# Substitutions in a minibinder against a DUF6509 family protein

The target is a DUF6509 family protein from *Paenibacillus yanchengensis*.

Target sequence: MFKIERSQIVKQHDPYKIIIGDRYECLLELSVEEDDDLYDEKGVMLRVIFAVEPEKSFIAKYEFLTASDNKFIALEMVEEEEAVVLDYCQQNCQ

Starting minibinder sequence: GLSLPEIVRLIFNIIKEALKPIVKKIVEARMKKEKEEAEEEERRSRRNRALASLSPEEQLKRAEEQMEQNLWEFMMSILKALQ

Predicted structure:
């Protein structure tokens, strides 16, 4: 289980209006316990694309990245973590 | 005629529809492989099992949402580079 330490949130610009609603790129700095498969001694980031549509909001995409060199980590969020990230994005992308 | 934004949206949607069956085949192959490997890897991390706990419909929906976002990012980078 990780905790979110800090975030950078940038609204994506869609000049051709391809995507419904708004989308935000959320770069989340994570604190991960050493016994977790996700652990990296140099740190882990989570890049989330959070979608806000008229009737719903959801995580359109996420990827775990090593903080040192942005290398993709092929692991999934567990249900508890997904709920925390969704709530965080809902609170901070309004 | 068609404006540039209309052309871009048309191309995006054509590619999106063409990719959907490919994404579906990839998800189906992954689910089959996960089922075959589950008995050998049952003691693996909860994270490796998280995706497999979702229904086939949920897995496909997530893959399509991810594909749409990836395609959008790719097309925006190309259009930006052409300026």
């Amino acid at each position: 289980m990780f905790k979110i330490e800090r975030s950078q949130i940038v609204k994506q610009h869609d000049p051709y209006k391809i995507i419904i609603g708004d989308r935000y790129e959320c770069l989340l700095e994570l604190s991960v316990e050493e016994d977790d498969d996700l652990y990296d001694e140099k740190g882990v980031m989570l890049r989330v694309i959070f979608a806000v549509e008229p009737e719903k909001s959801f995580i359109a995409k996420y990827e775990f990245l090593t903080a040192s060199d942005n290398k993709f980590i092929a692991l999934e969020m567990v249900e508890e973590e997904e709920a925390v990230v969704l709530d965080y994005c809902q609170q901070n992308c309004q | 005629g068609l404006s540039l934004p209309e052309i871009v949206r048309l191309i995006f949607n054509i590619i999106k529809e063409a990719l959907k069956p490919i994404v579906k085949k990839i998800v189906e192959a992954r689910m089959k492989k996960e089922k075959e490997e589950a008995e050998e890897e049952e003691r693996r991390s909860r994270r490796n099992r998280a995706l497999a706990s979702l229904s086939p419909e949920e897995q496909l929906k997530r893959a399509e949402e991810q594909m749409e976002q990836n395609l959008w990012e790719f097309m925006m980078s190309i259009l930006k580079a052409l300026q």

All structures and binding outcomes here are model predictions, not measurements, and experiments could disagree with them.

## Candidate 1: S45R and R46P

Both substitutions sit in the binder's loop. S45 hydrogen-bonds to the target's D37, while R46 only grazes the target's V78.

Judged against the best design so far, here the starting one, S45R with R46P is predicted to confer much improved binding to the target. The pair is carried forward. Yet R45 merely brushes D37, and P46 has no lasting contact. The contacts don't explain the gain, and neither substitution can be credited alone.

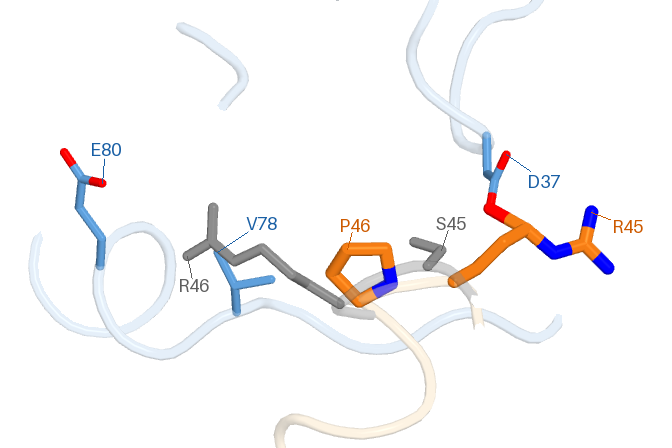
S45R and R46P near the target's D37, V78 and E80, with old side chains gray, new ones orange and target residues blue. The close-ups each come from a single predicted structure, whose polar contacts are dashed; a bond that most other predictions lack is treated as absent in the text.

## Candidate 2: Q66S, N70S and W72F

All three positions lie on helix 2. Q66 makes a backbone-to-backbone hydrogen bond with the target's A60 and lies against K61. N70 hydrogen-bonds to K61 and lies against it too. W72 covers the target's Q12, H13, D14, I18 and I19, with a hydrogen bond to D14.

Quick pass on Q66S, N70S and W72F: the set seems binding-neutral in the model, so the best design so far stands. S66 keeps its backbone bond, S70 keeps its hydrogen bond, and F72 keeps all but H13 and the D14 hydrogen bond. Probably the smaller side chains preserve enough of the original chemistry.

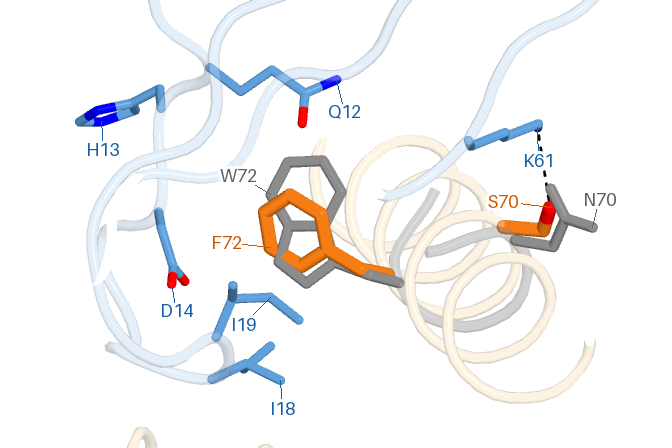
W72F and N70S near the target's Q12, H13, D14, I18, I19 and K61.

## Candidate 3: E68R and W72F

E68, on helix 2, rests on the target's I19 and forms a salt bridge with R23. W72 has the contacts described above.

For binding to the target, E68R with W72F is predicted to be detrimental, and the pair is dropped. R68 still reaches I19 but brings a positive charge close to R23, also positive. F72 holds D14, I18 and I19, and the backbone bond between the binder's Q66 and A60 disappears. Charge repulsion at R23 is a likely cause, though the pair is not separated.

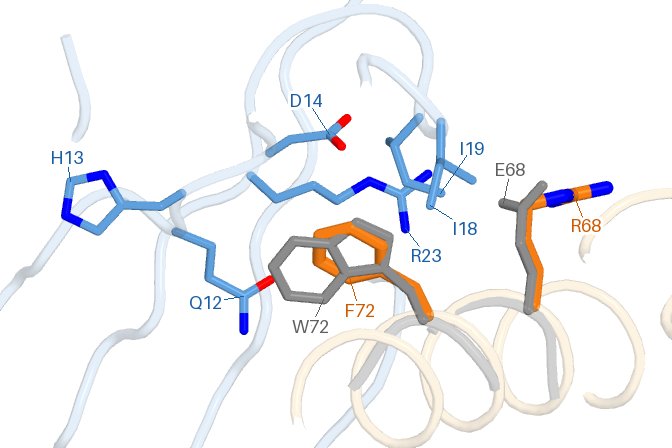
W72F and E68R near the target's Q12, H13, D14, I18, I19 and R23.

## Candidate 4: I26M, R45S and Q66S

I26, on helix 1, has no lasting target contact. R45 brushes D37, and Q66 has its backbone bond to A60 plus side-chain contact with K61.

Should I26M, R45S and Q66S be made together, recognition of the target is predicted to improve. All three are carried forward. S45 regains the hydrogen bond to D37, and S66 keeps the backbone bond while giving up K61. M26 still touches nothing steadily. Serine's small polar side chain may suit the spot beside D37, but the gain belongs to the set.

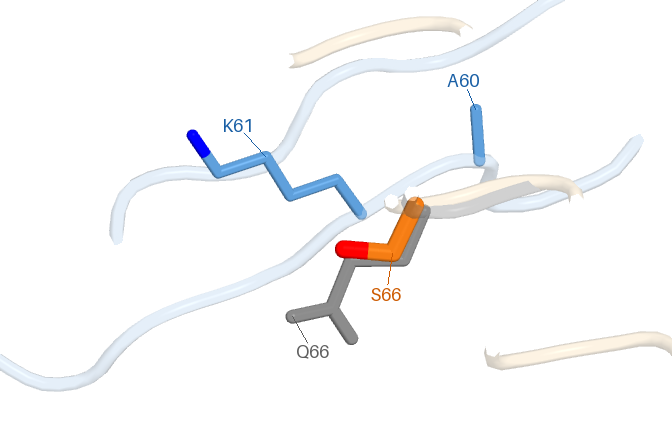
Q66S near the target's A60 and K61.

## Candidate 5: R9Y, Q69Y and M76F

R9, on helix 1, hydrogen-bonds to the backbone of the target's Y16 and lies along K17 and I18. On helix 2, Q69 hydrogen-bonds to Q12 and R23 and touches I49 and K61, while M76 rests on Y16.

Judged against the best design so far, R9Y, Q69Y and M76F are predicted to confer severely diminished binding to the target. They are set aside. Y9 keeps only I18, Y69 loses the hydrogen bond to R23, and F76 moves from Y16 to P15. The binder's E73 also loses its salt bridge with K61. Tyrosine lacks arginine's charge, which may matter at position 9, but the blame can't be divided.

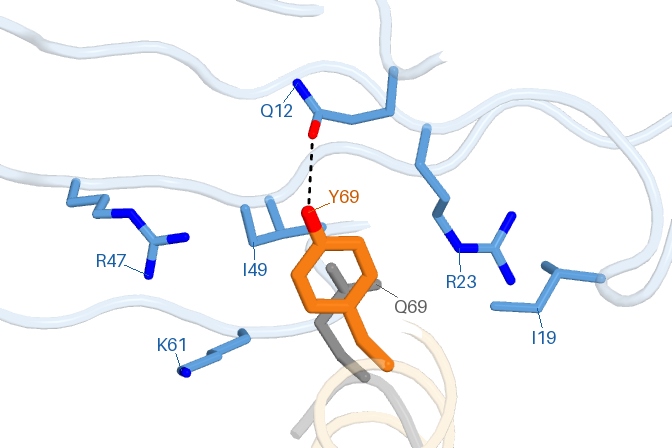
Q69Y near the target's Q12, I19, R23, R47, I49 and K61.

## Candidate 6: P5L and E68D

P5, on helix 1, sits against the target's Y16. E68 touches I19 and pairs with R23.

Quick pass on P5L with E68D: the pair seems to hurt binding badly, by prediction, and is not kept. L5 still meets Y16, but D68 has no lasting contact. Aspartate has glutamate's charge on a shorter side chain, so it may fall short of R23.

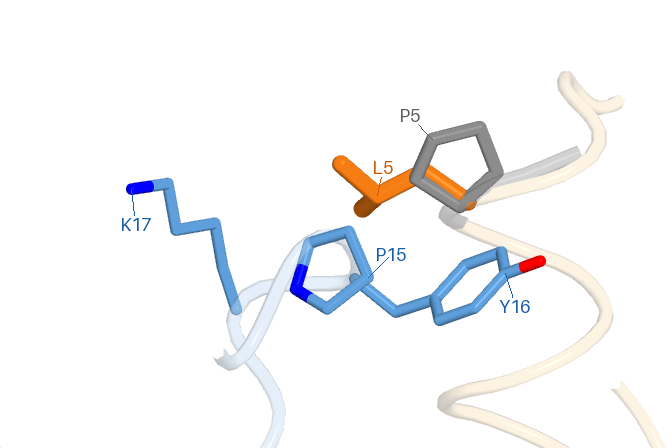
P5L near the target's P15, Y16 and K17.

## Candidate 7: P5A and S66R

P5 again rests on Y16, and S66 contributes its backbone bond to A60.

For binding to the target, P5A with S66R is predicted to be neutral, and the best design so far is unchanged. A5 still meets Y16. R66 keeps the backbone bond and adds contact with K61, while the binder's R9 loses K17. Arginine and K61 are both positive, which may be why the added contact brings no gain.

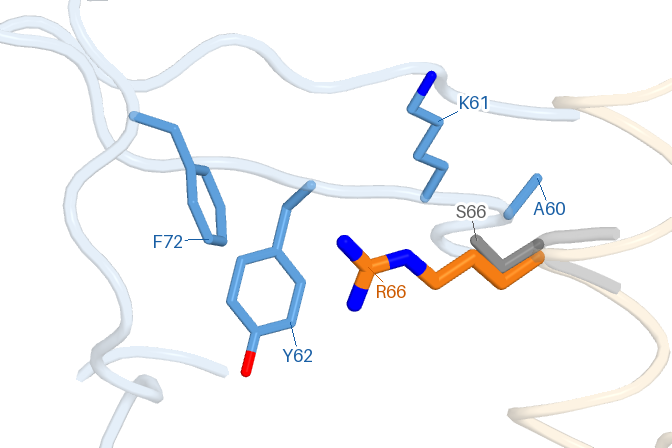
S66R near the target's A60, K61, Y62 and F72.

## Candidate 8: R9H, R47H and E65Q

R9 holds the backbone of Y16 and lies along K17 and I18. R47, in the loop, forms salt bridges with the target's D36 and E81, touches L38, L75 and E76, and hydrogen-bonds to the backbone of E76. E65, on helix 2, rests on F58.

Should R9H, R47H and E65Q be made, recognition of the target is predicted to deteriorate. None is kept. H9 retains only I18, H47 merely grazes D37, and Q65 still rests on F58. The binder's R30 gains a salt bridge with E76. Histidine is smaller than arginine and mostly uncharged at neutral pH, a plausible reason for the loss at this acidic patch.

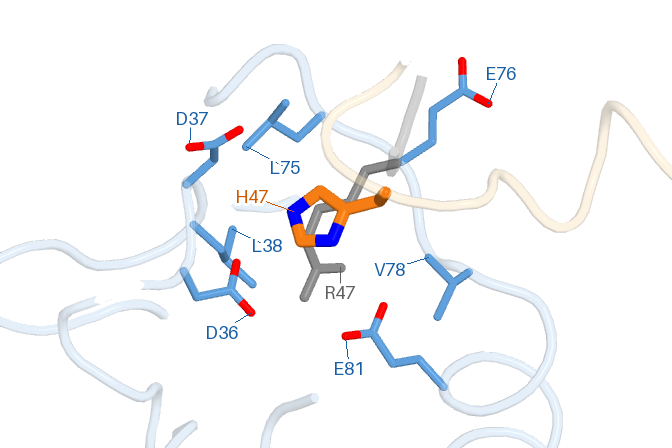
R47H near the target's D36, D37, L38, L75, E76, V78 and E81.

## Candidate 9: S45L, S66E and Q69D

S45 hydrogen-bonds to D37, S66 has its backbone bond to A60, and Q69 bonds to Q12 and R23 while touching I49 and K61.

Judged against the best design so far, S45L, S66E and Q69D are predicted to confer far weaker binding to the target, and they go no further. L45 touches nothing steadily, and E66 meets K61 but loses the A60 bond. D69 gains salt bridges with R23 and K61 yet gives up Q12. The new charge pairs evidently don't compensate in the model. Leucine's inability to hydrogen-bond to D37 may contribute.

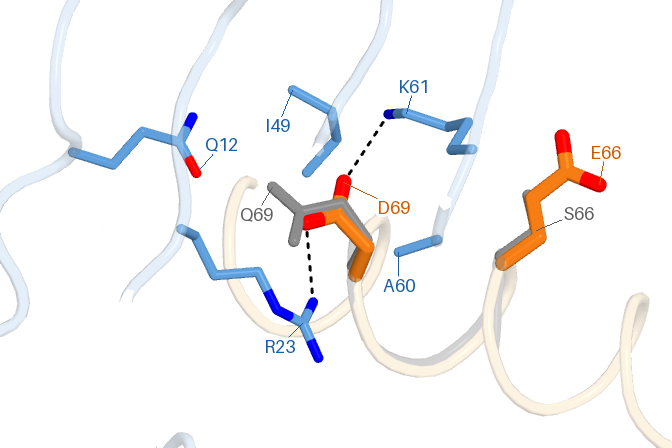
Q69D and S66E near the target's Q12, R23, I49, A60 and K61.

## Candidate 10: Q69N and N70D

Q69 has the contacts just described. Its neighbor N70 hydrogen-bonds to K61 and rests against it.

Quick pass on Q69N with N70D: the pair seems to hurt binding, according to the model, and is rejected. N69 keeps only I49. D70 forms a salt bridge with K61, but the binder's E73 loses its own. Asparagine is shorter than glutamine, so it may not reach Q12 and R23.

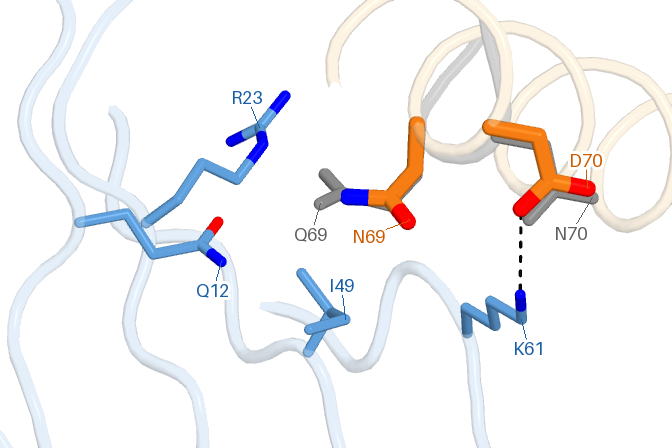
Q69N and N70D near the target's Q12, R23, I49 and K61.

## Candidate 11: A50S and W72F

A50, in the loop, lightly brushes the target's M77 and V78. W72 covers Q12, H13, D14, I18 and I19 and hydrogen-bonds to D14.

For binding to the target, A50S with W72F is predicted to be beneficial, and both are carried forward. S50 only grazes E76. F72 keeps Q12, D14, I18 and I19. In the loop, the binder's R49 takes over D36, L38 and L75 from R47. Phenylalanine keeps an aromatic ring on the isoleucines, but the contacts don't clearly explain why the pair gains.

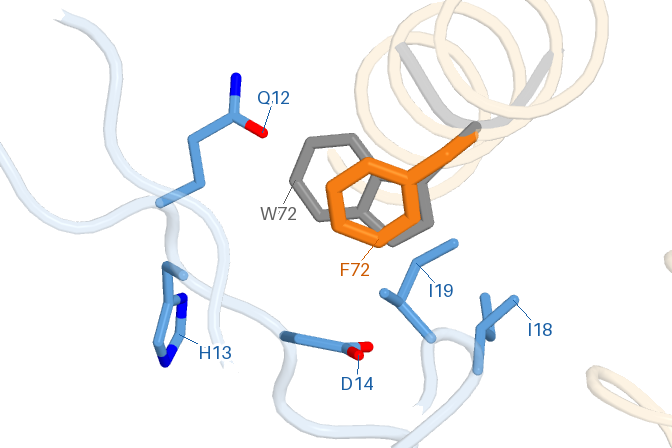
W72F near the target's Q12, H13, D14, I18 and I19.

## Candidate 12: G1S and P46E

Neither G1, at the start of the chain, nor P46, in the loop, has a lasting target contact.

Should G1S and P46E be made, recognition of the target is predicted to deteriorate sharply. The best design so far keeps G1 and P46. S1 remains free of the target, while E46 lands on V78. The binder's R47 takes D36, L38 and L75 back from R49. A charged side chain against greasy V78 is a poor match, which may be part of the cause.

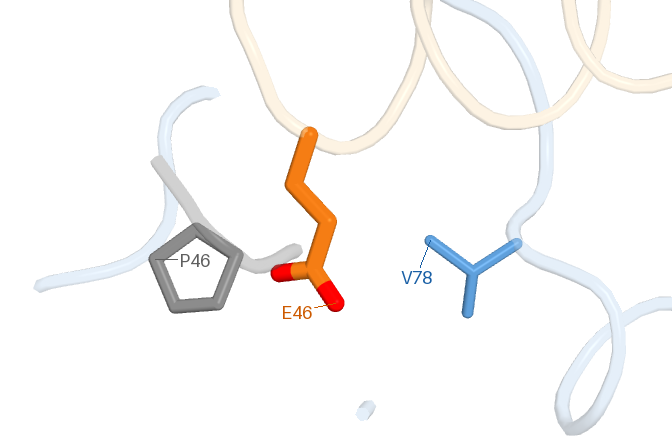
P46E near the target's V78, with the old binder laid onto the new pose.

## Candidate 13: P5I, F12G and E68S

P5 rests on Y16, F12 on I18, and E68 on I19 with a salt bridge to R23.

Judged against the best design so far, P5I, F12G and E68S are predicted to confer much diminished binding to the target, and they are discarded. The model can't place any of the three new residues reliably, so their contacts can't be read. Glycine has no side chain to replace the ring on I18, a possible contributor.

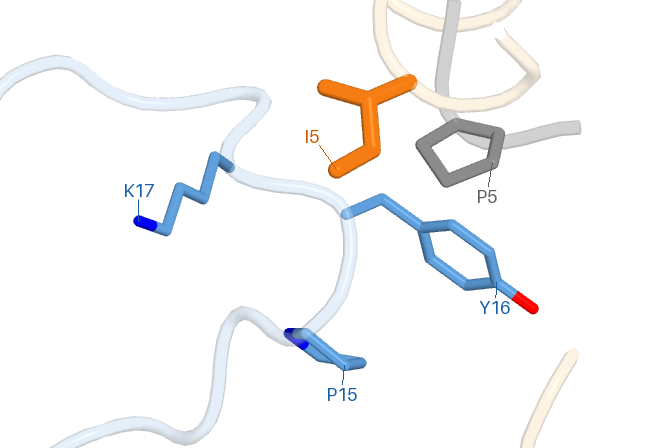
P5I near the target's P15, Y16 and K17.

## Candidate 14: P46E and L51W

P46 has no lasting contact, and L51, also in the loop, rests on the target's E76.

Quick pass on P46E with L51W: the pair seems to hurt binding severely, in the model's view, and is not adopted. W51 still rests on E76, and E46 again meets V78. The binder's R49 loses D36, L38 and L75, with R47 recovering the first two. P46E now appears in two strongly losing sets, which casts suspicion on glutamate there without proving it.

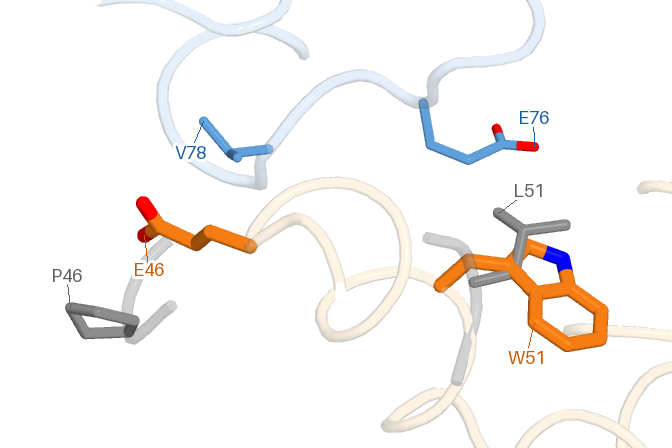
L51W and P46E near the target's E76 and V78.

## Candidate 15: E41G, S50A and N70S

E41, on helix 1, touches nothing steadily, S50 grazes E76, and N70 hydrogen-bonds to K61.

For binding to the target, E41G, S50A and N70S together are predicted to be neutral, so nothing changes. S70 keeps the K61 hydrogen bond, as a small polar side chain can. A50 rests on V78, and D36 and L38 pass from the binder's R49 to R47.

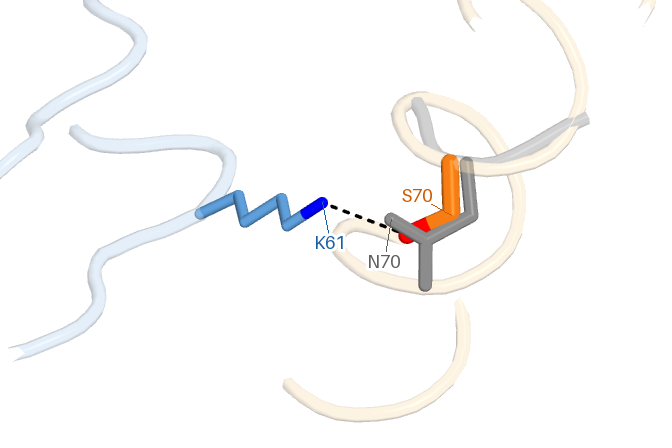
N70S near the target's K61.

## Candidate 16: R47K and R49T

R47 only skims M1, V78, E80 and E81. R49 does the work: salt bridges with D36 and E81, contact with L38 and L75, and hydrogen bonds to E76's backbone from both its backbone and its side chain.

Should R47K and R49T be made, recognition of the target is predicted to deteriorate, and the pair is dropped. K47 touches nothing steadily, and T49 keeps only E76. The binder's R44 picks up D36 and L75, and R30 pairs with E76, apparently without making up the loss. Threonine has no charge to offer D36 and E81.

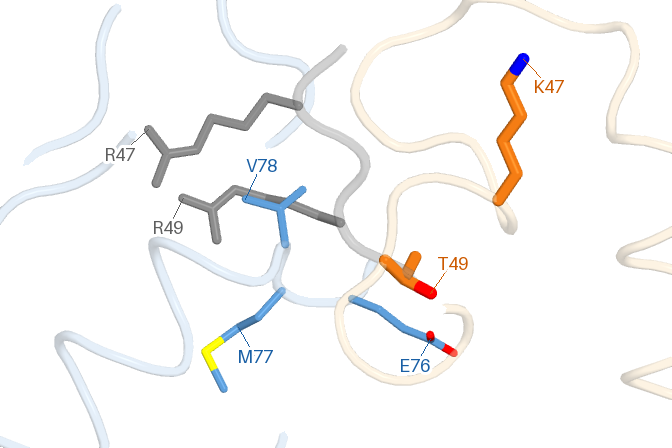
R49T and R47K near the target's E76, M77 and V78, with the old binder laid onto the new pose.

## Candidate 17: S50A and F72L

S50 grazes E76, and F72 covers Q12, D14, I18 and I19.

Judged against the best design so far, S50A with F72L is predicted to confer diminished binding to the target, and neither is kept. L72 holds only I18 and I19, and A50 brushes M77 and V78. Leucine lacks an aromatic ring, which may cost it the wider contact.

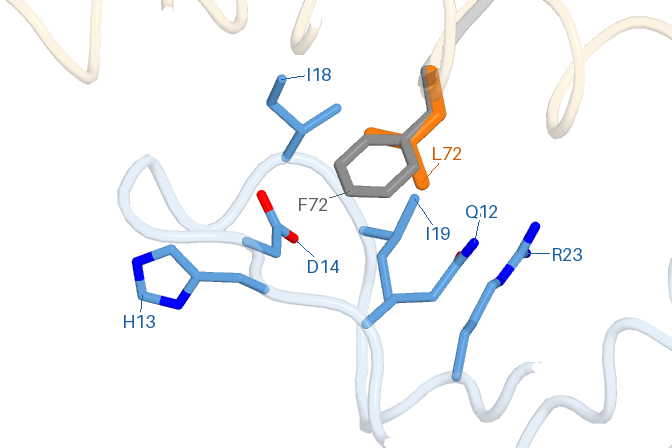
F72L near the target's Q12, H13, D14, I18, I19 and R23.

## The final design

The overall best is candidate 11, predicted to bind far better than the start. It carries R46P, I26M, A50S, Q66S and W72F.

Final minibinder sequence: GLSLPEIVRLIFNIIKEALKPIVKKMVEARMKKEKEEAEEEERRSPRNRSLASLSPEEQLKRAEESMEQNLFEFMMSILKALQ

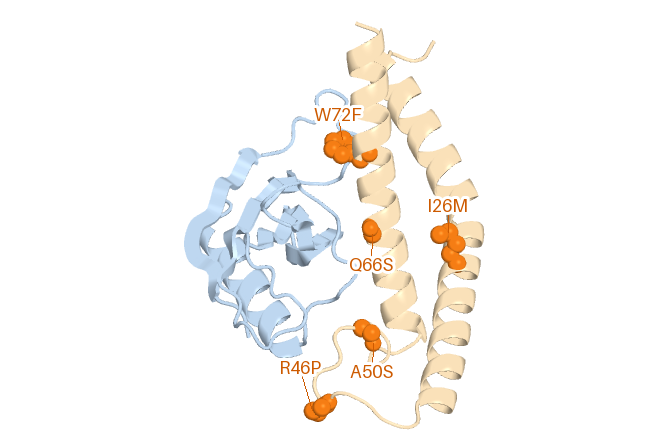
The whole final complex, target pale blue and binder pale orange, with side chains that differ from the start as orange spheres.

## What this target wants from a binder

The predictions favor a greasy helical face against the target's Y16 and I18, built from L4, P5, V8, F12, M76 and L79. Position 5 tolerates alanine in a neutral pair; leucine and isoleucine appear only in losing sets. R9 adds a hydrogen bond to Y16's backbone that neither tyrosine nor histidine keeps.

On helix 2, position 72 favors an aromatic side chain over I18 and I19, and phenylalanine serves well. Position 68 favors glutamate, facing R23: arginine, aspartate and serine all appear in losing sets. Position 69 favors glutamine, since tyrosine, aspartate and asparagine do no better. Position 66 accepts glutamine, serine or arginine, all compatible with the backbone bond to A60, whereas glutamate loses it. Position 70 accepts asparagine or serine beside K61.

In the loop, an arginine at 47 or 49 should answer the acidic D36 and E81. Either can take the lead, but histidine at 47, or lysine at 47 with threonine at 49, comes with weaker predicted binding. Glutamate at 46 is best avoided.

Most of these substitutions were tried in company, so each preference is a lead to test, not a settled rule.